# Reshaping a nanobody against YjgF

The starting design is a 116-residue nanobody with no convincing modelled position on its target, the translation initiation inhibitor YjgF from Acetobacter.

Target sequence: MGNTVQNSADHRSGPHARVERTSGGLKISGLCAPHPEGESIAEQCRAALEAGATLLADYGYSMQDVTRVTYLVSDTRDFPSCFPTLRHVFSAISPSVTLMWVKKFSNPHVRIEFELGVEQGPA

Starting binder sequence: QLQLVESGGGLVQAGGSLRLSCTASGSAIVMGWFRQGPGKEREFVAYIIISSGNTYYADSVKGRFTISRDNAKNTLYLQMNSLKSEDTAVYYCAALRLRGGPGAVWGKGTRVTVSS

The predicted pose of the binder on its target:
């Protein structure tokens, strides 16, 4: 399983995260800060991942169950400000990672979006 | 598993230069430098996107600091010129890794002291 970096001109995102059950687990897509207006990419990163943890818990999972993470990032300059949050949230797991640099999201206030995948049953 | 080891810190007079090094034991998506001055929060300094080579700098260091990477040695450098007393800090190498988890990884830091 390899990790990938891709470039994209535009990325469509919905206003709410979408949760899909898969044959082996769960996929959350469109995971953004609920109120991105005026928030830095670091604030949006924290809020998105907190929302993700809540959604996972609703399905019997935790962040520790995550096997795949995709980052979609439009704010390339300030992305490293997310690093403390990323360390805090992900330090104990080894998911596969895809990073996509996007030019903009449908909502222009969004600076970062996640997709989270779980490929095994609830812990 | 990605480990980061910094070196090159020391005492230097204002107006002087230093080069910091960070050797990585594995692959990263991005690598960069942060610093923490006395009594201050850790702040971003510079980073490089490994795949594209694109570089980014905090406004406070633009024109004075240059980040670069030696792919063969898997080593990140920070060339610091025209140093000021405000640059005094512990400098940390950080990376977002490709394998072993998406979390940021930090080195132990190297101290830079700029005397007036």
């Amino acid at each position: 399983m390899g990790n990938t970096v891709q470039n994209s001109a535009d990325h469509r995102s919905g206003p709410h995260a979408r949760v899909e059950r898969t044959s082996g687990g769960l996929k959350i897509s469109g995971l953004c800060a609920p109120h991105p207006e005026g928030e830095s990419i670091a604030e949006q990163c924290r809020a998105a991942l907190e929302a993700g943890a809540t959604l996972l818990a609703d399905y019997g999972y935790s962040m520790q169950d995550v096997t795949r993470v995709t980052y979609l990032v439009s704010d390339t300059r300030d992305f490293p400000s997310c690093f403390p949050t990323l360390r805090h949230v992900f330090s104990a797991i080894s998911p596969s990672v895809t990073l996509m640099w996007v030019k903009k999201f449908s909502n222009p206030h969004v600076r970062i979006e996640f997709e989270l995948g779980v490929e095994q049953g609830p812990a | 598993q990605l480990q980061l080891v910094e070196s090159g810190g020391g005492l230097v007079q204002a107006g002087g230069s230093l080069r910091l090094s960070c050797t990585a034991s594995g692959s990263a998506i991005v690598m960069g430098w942060f610093r923490q001055g006395p009594g201050k929060e850790r702040e971003f300094v510079a980073y490089i996107i490994i795949s594209s080579g694109n570089t980014y700098y905090a406004d406070s260091v633009k024109g004075r600091f240059t980040i670069s990477r030696d792919n063969a040695k898997n080593t990140l450098y920070l060339q610091m010129n025209s140093l000021k007393s405000e640059d005094t800090a512990v400098y940390y190498c950080a990376a977002l890794r490709l394998r072993g988890g998406p979390g940021a990884v930090w080195g132990k830091g190297t101290r830079v002291t700029v005397s007036s």

All structures and binding effects here come from computer prediction, not from laboratory measurement. Each step mutates the incumbent, the best design so far. Numbering runs sequentially along each chain, without an antibody scheme.

## Step 1: A94V+P102G+A104S

How does A94V+P102G+A104S change affinity for the target?

Prediction: It probably raises it, and this variant becomes the incumbent.

The binder now settles into a defined position. Its V94 and S104 rest against target F83, a helix residue whose backbone also hydrogen-bonds with S104. Binder G102 brushes target F90, P95 and V97. The mutations arrive together, so none can take sole credit.

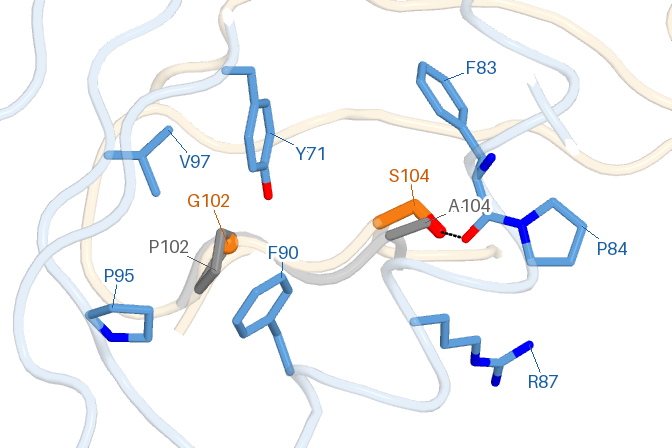
P102G and A104S near target F83, F90, P95 and V97, with old side chains gray, new ones orange and target residues blue. These views use one predicted model apiece and draw its polar contacts as dashes; only those that persist from model to model count as bonds in the text.

## Step 2: V30A+Y47V

Would V30A+Y47V bind any differently from the incumbent?

Prediction: Yes, more weakly.

Binder V30 lies against target F83 and W101, whereas alanine only grazes F83. Valine at binder position 47 still meets target P80 but loses tyrosine's hydrogen bond to the target T76 backbone. The binder shifts, and its L96 leaves target Y71. Either smaller side chain could be responsible.

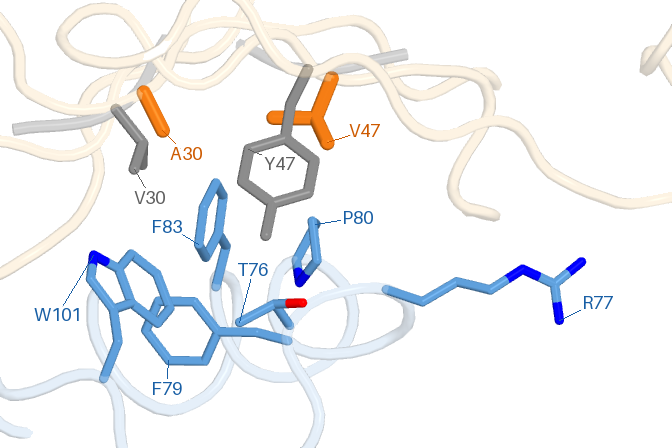
Y47V and V30A with target T76, P80, F83 and W101.

## Step 3: S51M

Where should S51M rank against the incumbent in binding?

Prediction: Below it.

Methionine presses against target V5, which serine hardly reaches, but binder Y56 loses contact with target R77. That loss may outweigh the new hydrophobic contact.

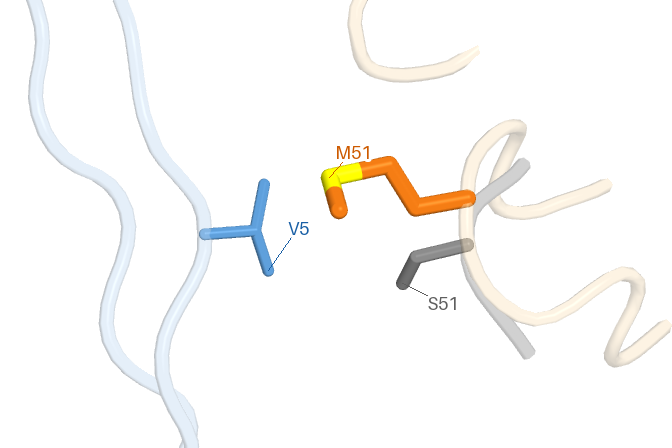
S51M beside target V5.

## Step 4: Y56I+G100L

Does binding get better or worse with Y56I+G100L?

Prediction: Much worse, most likely.

In the incumbent, Y56 leans on target T76 and R77, and the G100 backbone hydrogen-bonds to target S94. The variant has no reliable placement. Losing either the broad ring or glycine's flexibility might explain this.

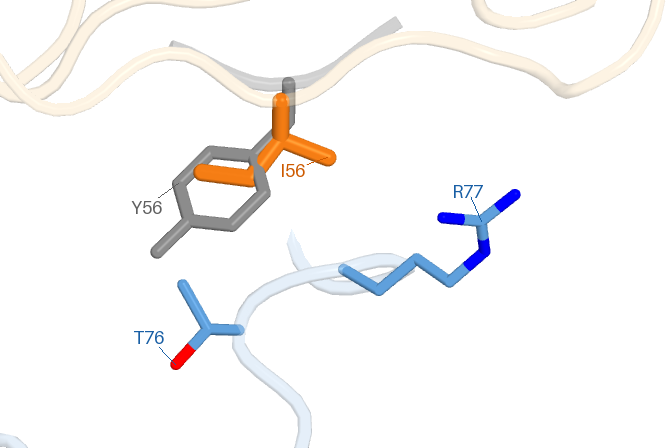
Y56I with target T76 and R77.

## Step 5: I29A+R99G

Should we expect I29A+R99G to leave binding intact or change it?

Prediction: Change it for the better, so both mutations carry forward.

Binder I29 contacts target V5 and L99, while alanine keeps only a light touch on L99. Binder position 99 trades arginine's contact with target N3 for a backbone-to-backbone hydrogen bond with target V97. Glycine plausibly lets the loop lie closer along that strand.

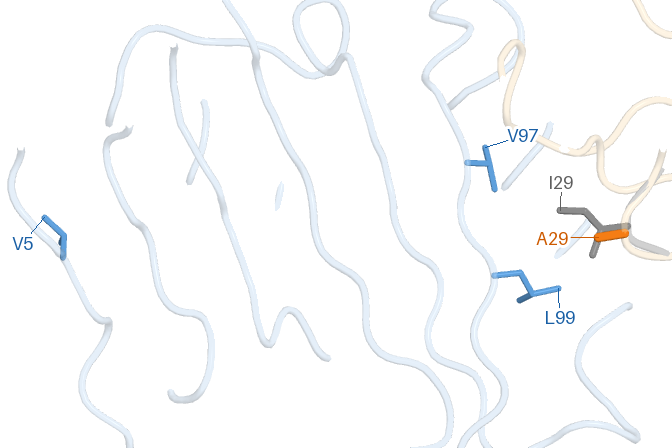
I29A with target V5, V97 and L99.

## Step 6: I49P+G101W

Does I49P+G101W help, hurt or make no difference?

Prediction: It hurts.

Proline keeps binder position 49 against target W101 and adds target T76. Tryptophan loses binder G101's backbone hydrogen bond with target P95 and merely skims that region. Elsewhere, binder F34 and L98 gain contacts, but V30 leaves target F83 and W101, and L96 leaves target Y71. The trade appears unfavorable.

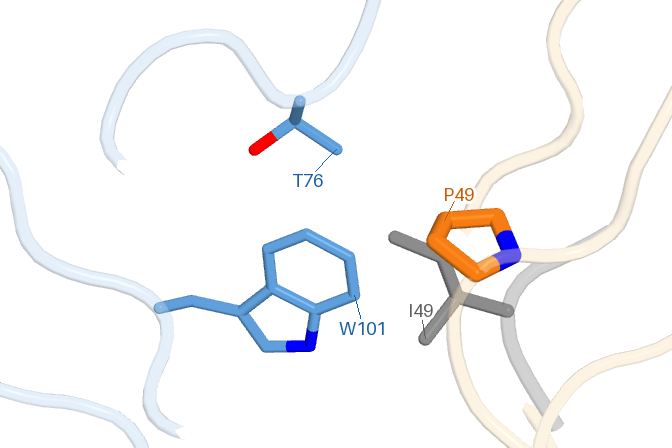
I49P with target T76 and W101.

## Step 7: I49V

What does I49V do to affinity?

Prediction: It probably lowers it.

Both side chains sit against target W101, so the contacts do not explain the drop. Isoleucine's extra carbon may fill the space better.

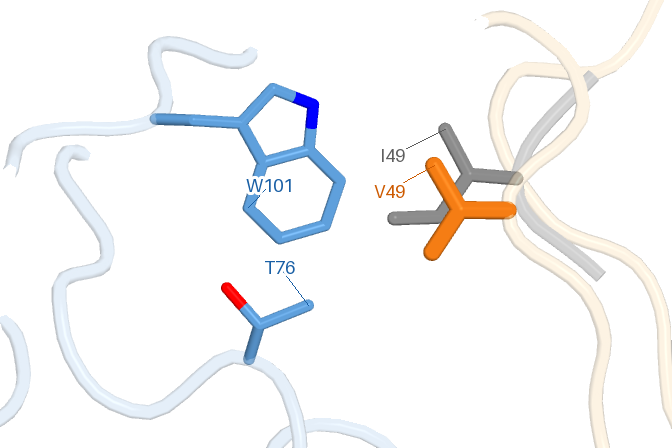
I49V with target T76 and W101.

## Step 8: Y47I

Would Y47I alter how tightly the binder holds the target?

Prediction: Yes, it would hold far more weakly.

Binder Y47 hydrogen-bonds to the target T76 backbone and rests on target P80. With isoleucine, no dependable binding arrangement emerges. This single mutation suggests that tyrosine's ring, its hydroxyl or both help anchor the binder on the helix.

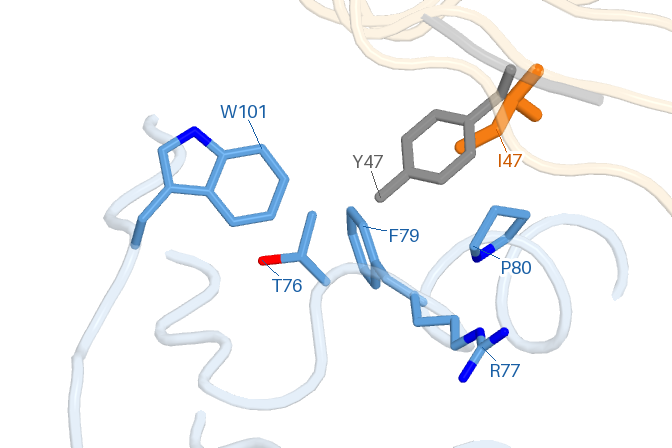
Y47I with target T76, R77, F79 and P80.

## Step 9: G101L+G102F

How should G101L+G102F rank against the incumbent?

Prediction: Far below it.

Both binder glycines form backbone hydrogen bonds with target P95. These disappear, as does the bond between binder G99 and target V97. The leucine makes only glancing contacts, while the phenylalanine nestles among target residues including Y71, L86 and F90 and bonds through its backbone to target I93. The new packing apparently cannot replace the original backbone pairing.

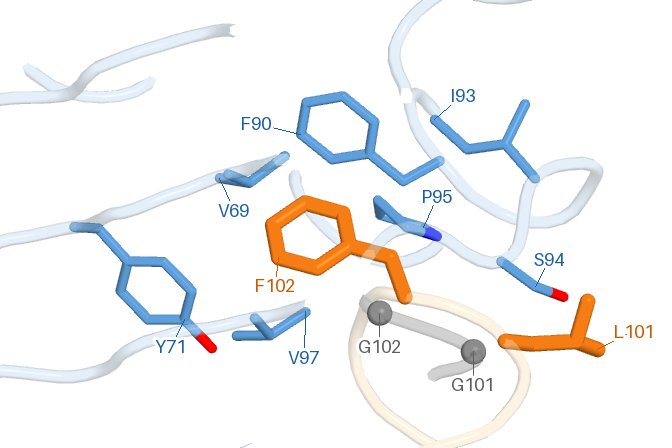
G102F and G101L with target Y71, F90, I93, P95 and V97.

## Step 10: R97K

Is binding better or worse with R97K?

Prediction: Most likely neither, and the incumbent keeps R97.

Arginine and lysine both just graze target V97. Exchanging positive side chains at such a marginal contact seems to matter little.

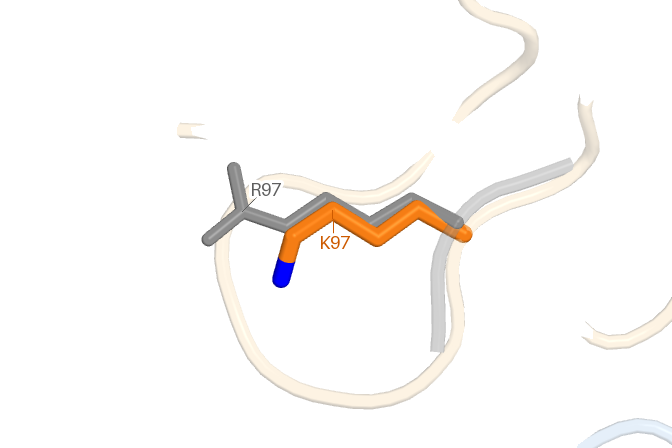
R97K, with no target residue close enough to draw.

## Step 11: A29R+Y47F

Should A29R+Y47F preserve binding or change it?

Prediction: Change it, much for the worse.

The binder no longer finds a clear position. Phenylalanine lacks the hydroxyl available to binder Y47 for bonding to target T76, and arginine adds bulk and charge where binder A29 brushes target L99. Either could do the damage.

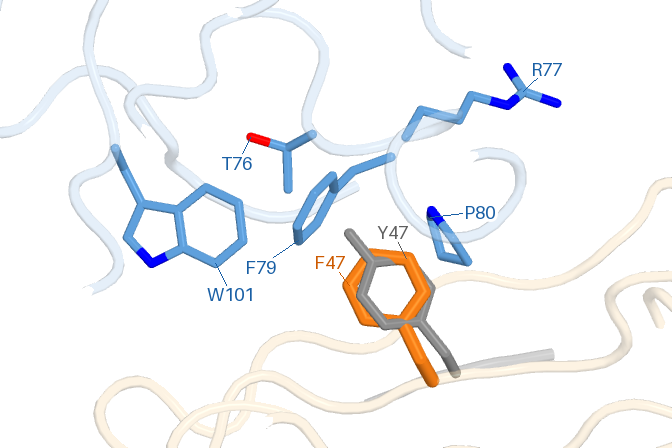
Y47F with target T76, F79, P80 and W101.

## Step 12: L96D+S104A

Is L96D+S104A helpful, harmful or neutral?

Prediction: Very harmful.

Binder L96 sits against target Y71 and F79, and binder S104 hydrogen-bonds to the target F83 backbone. The variant cannot be placed with confidence. Burying a charge among aromatic rings is probably costly, though losing serine's hydroxyl may contribute.

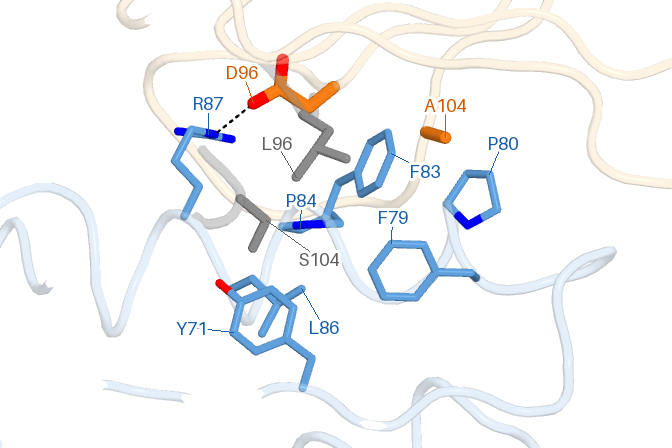
L96D and S104A with target Y71, F79 and F83.

## Step 13: V30L

How does V30L affect affinity?

Prediction: It probably raises it, giving a new incumbent.

Leucine keeps valine's contact with target W101 and swaps target F83 for F79. Binder L98 also gains contact with target L99. The longer side chain seems to fit this aromatic patch better.

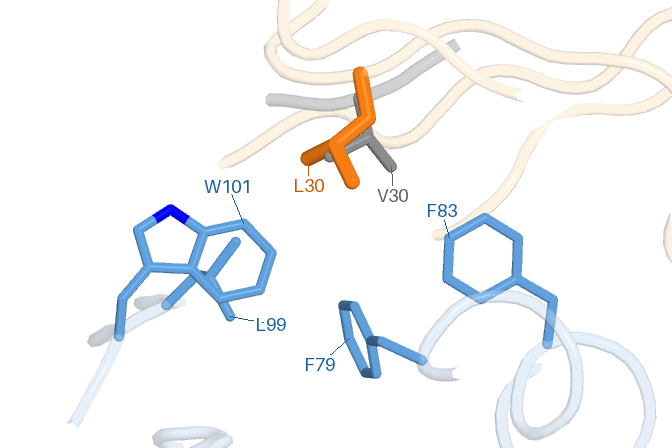
V30L with target F79, F83, L99 and W101.

## Step 14: L96F+G100H

Would L96F+G100H bind differently from the incumbent?

Prediction: Yes, more strongly, and both mutations stay.

Phenylalanine retains leucine's contacts with target Y71, F79 and F83 and extends to target V97 and L99. Histidine lightly touches target S94, P95 and S96, where glycine brushes only S96. Binder G101 and G102 regain the backbone bonds to target P95 seen earlier. Fuller hydrophobic packing is a plausible cause, but neither mutation is tested alone.

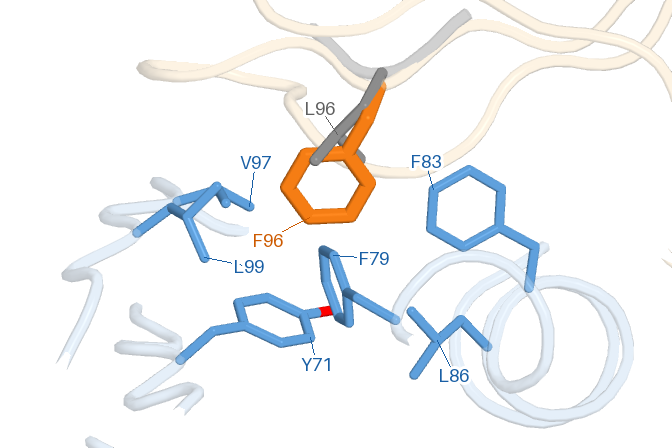
L96F with target Y71, F79, F83, V97 and L99.

## Step 15: N54I

Where does N54I rank relative to the incumbent?

Prediction: Above it, so it takes over.

Neither side chain makes lasting contact with the target. Elsewhere, target N3 gains hydrogen bonds with binder S27 and the binder L98 backbone, plus contact with binder A29. The benefit looks indirect, and the contacts do not reveal how it arises.

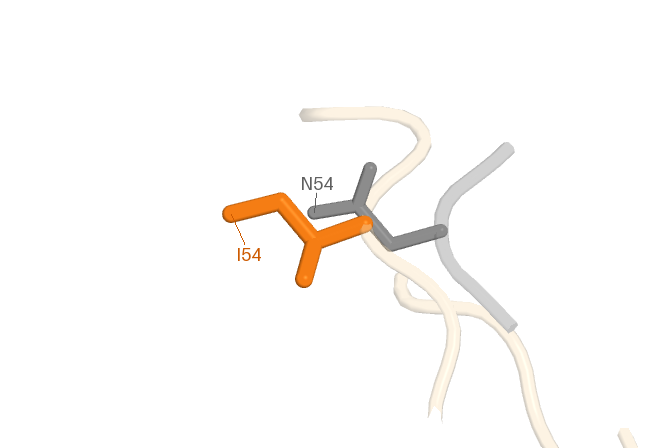
N54I, with no target residue near enough to show.

## Step 16: G103W

Does G103W make binding worse or better?

Prediction: Far worse, most likely, so glycine stays.

Binder G103 scarcely meets target V97. Tryptophan reaches target R87 and S91, but the links to target N3 gained in the previous step vanish. Its bulk may displace the loop.

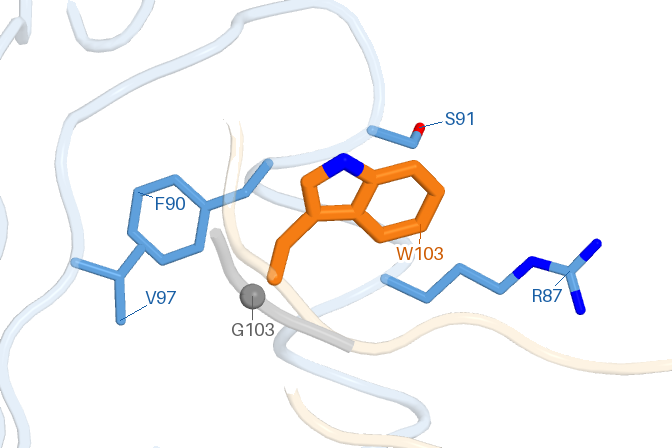
G103W with target R87, F90, S91 and V97.

## The resulting design

The best design comes from step 15 and is predicted to bind far better than the start. It carries I29A+V30L+N54I+A94V+L96F+R99G+G100H+P102G+A104S.

Final binder sequence: QLQLVESGGGLVQAGGSLRLSCTASGSAALMGWFRQGPGKEREFVAYIIISSGITYYADSVKGRFTISRDNAKNTLYLQMNSLKSEDTAVYYCVAFRLGHGGGSVWGKGTRVTVSS

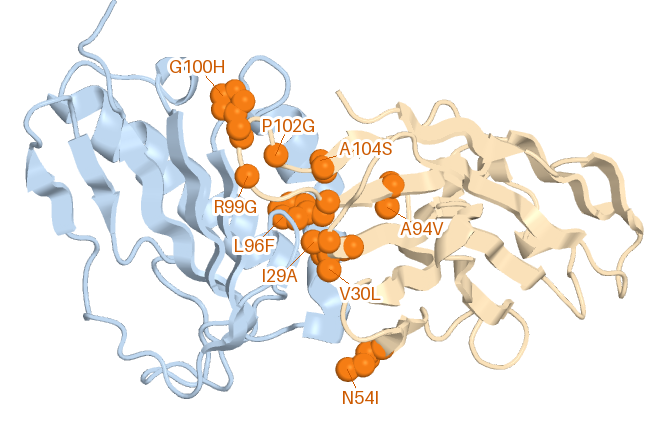
The whole final complex, with the target pale blue, the binder pale orange and side chains that differ from the start as orange spheres.

## What this target wants

The predictions favor hydrophobic side chains against the target's aromatic patch of Y71, F79, F83 and W101. On the binder, that means leucine at 30 and isoleucine at 49, each preferred over valine, alongside V94 and F96. Binder F34, S104 and W106 also cover target F83.

Along the target helix around T76, R77 and P80, they favor keeping binder tyrosines at 47 and 56, with the clearest evidence for Y47. Binder D59 adds a modelled salt bridge to target R77.

Beside target P95 and V97, they favor backbone hydrogen bonds from binder glycines at 99, 101 and 102, with another glycine at 103. Binder position 100 can accommodate histidine, and 97 accepts lysine or arginine. Isoleucine at 54 helps without steadily touching the target.

The predicted changes to avoid are bulk at binder positions 101 to 103, replacing Y47, trimming the hydrophobic contacts and, probably, putting a charge at 96. Extra contact tends not to pay when it displaces interactions already in place.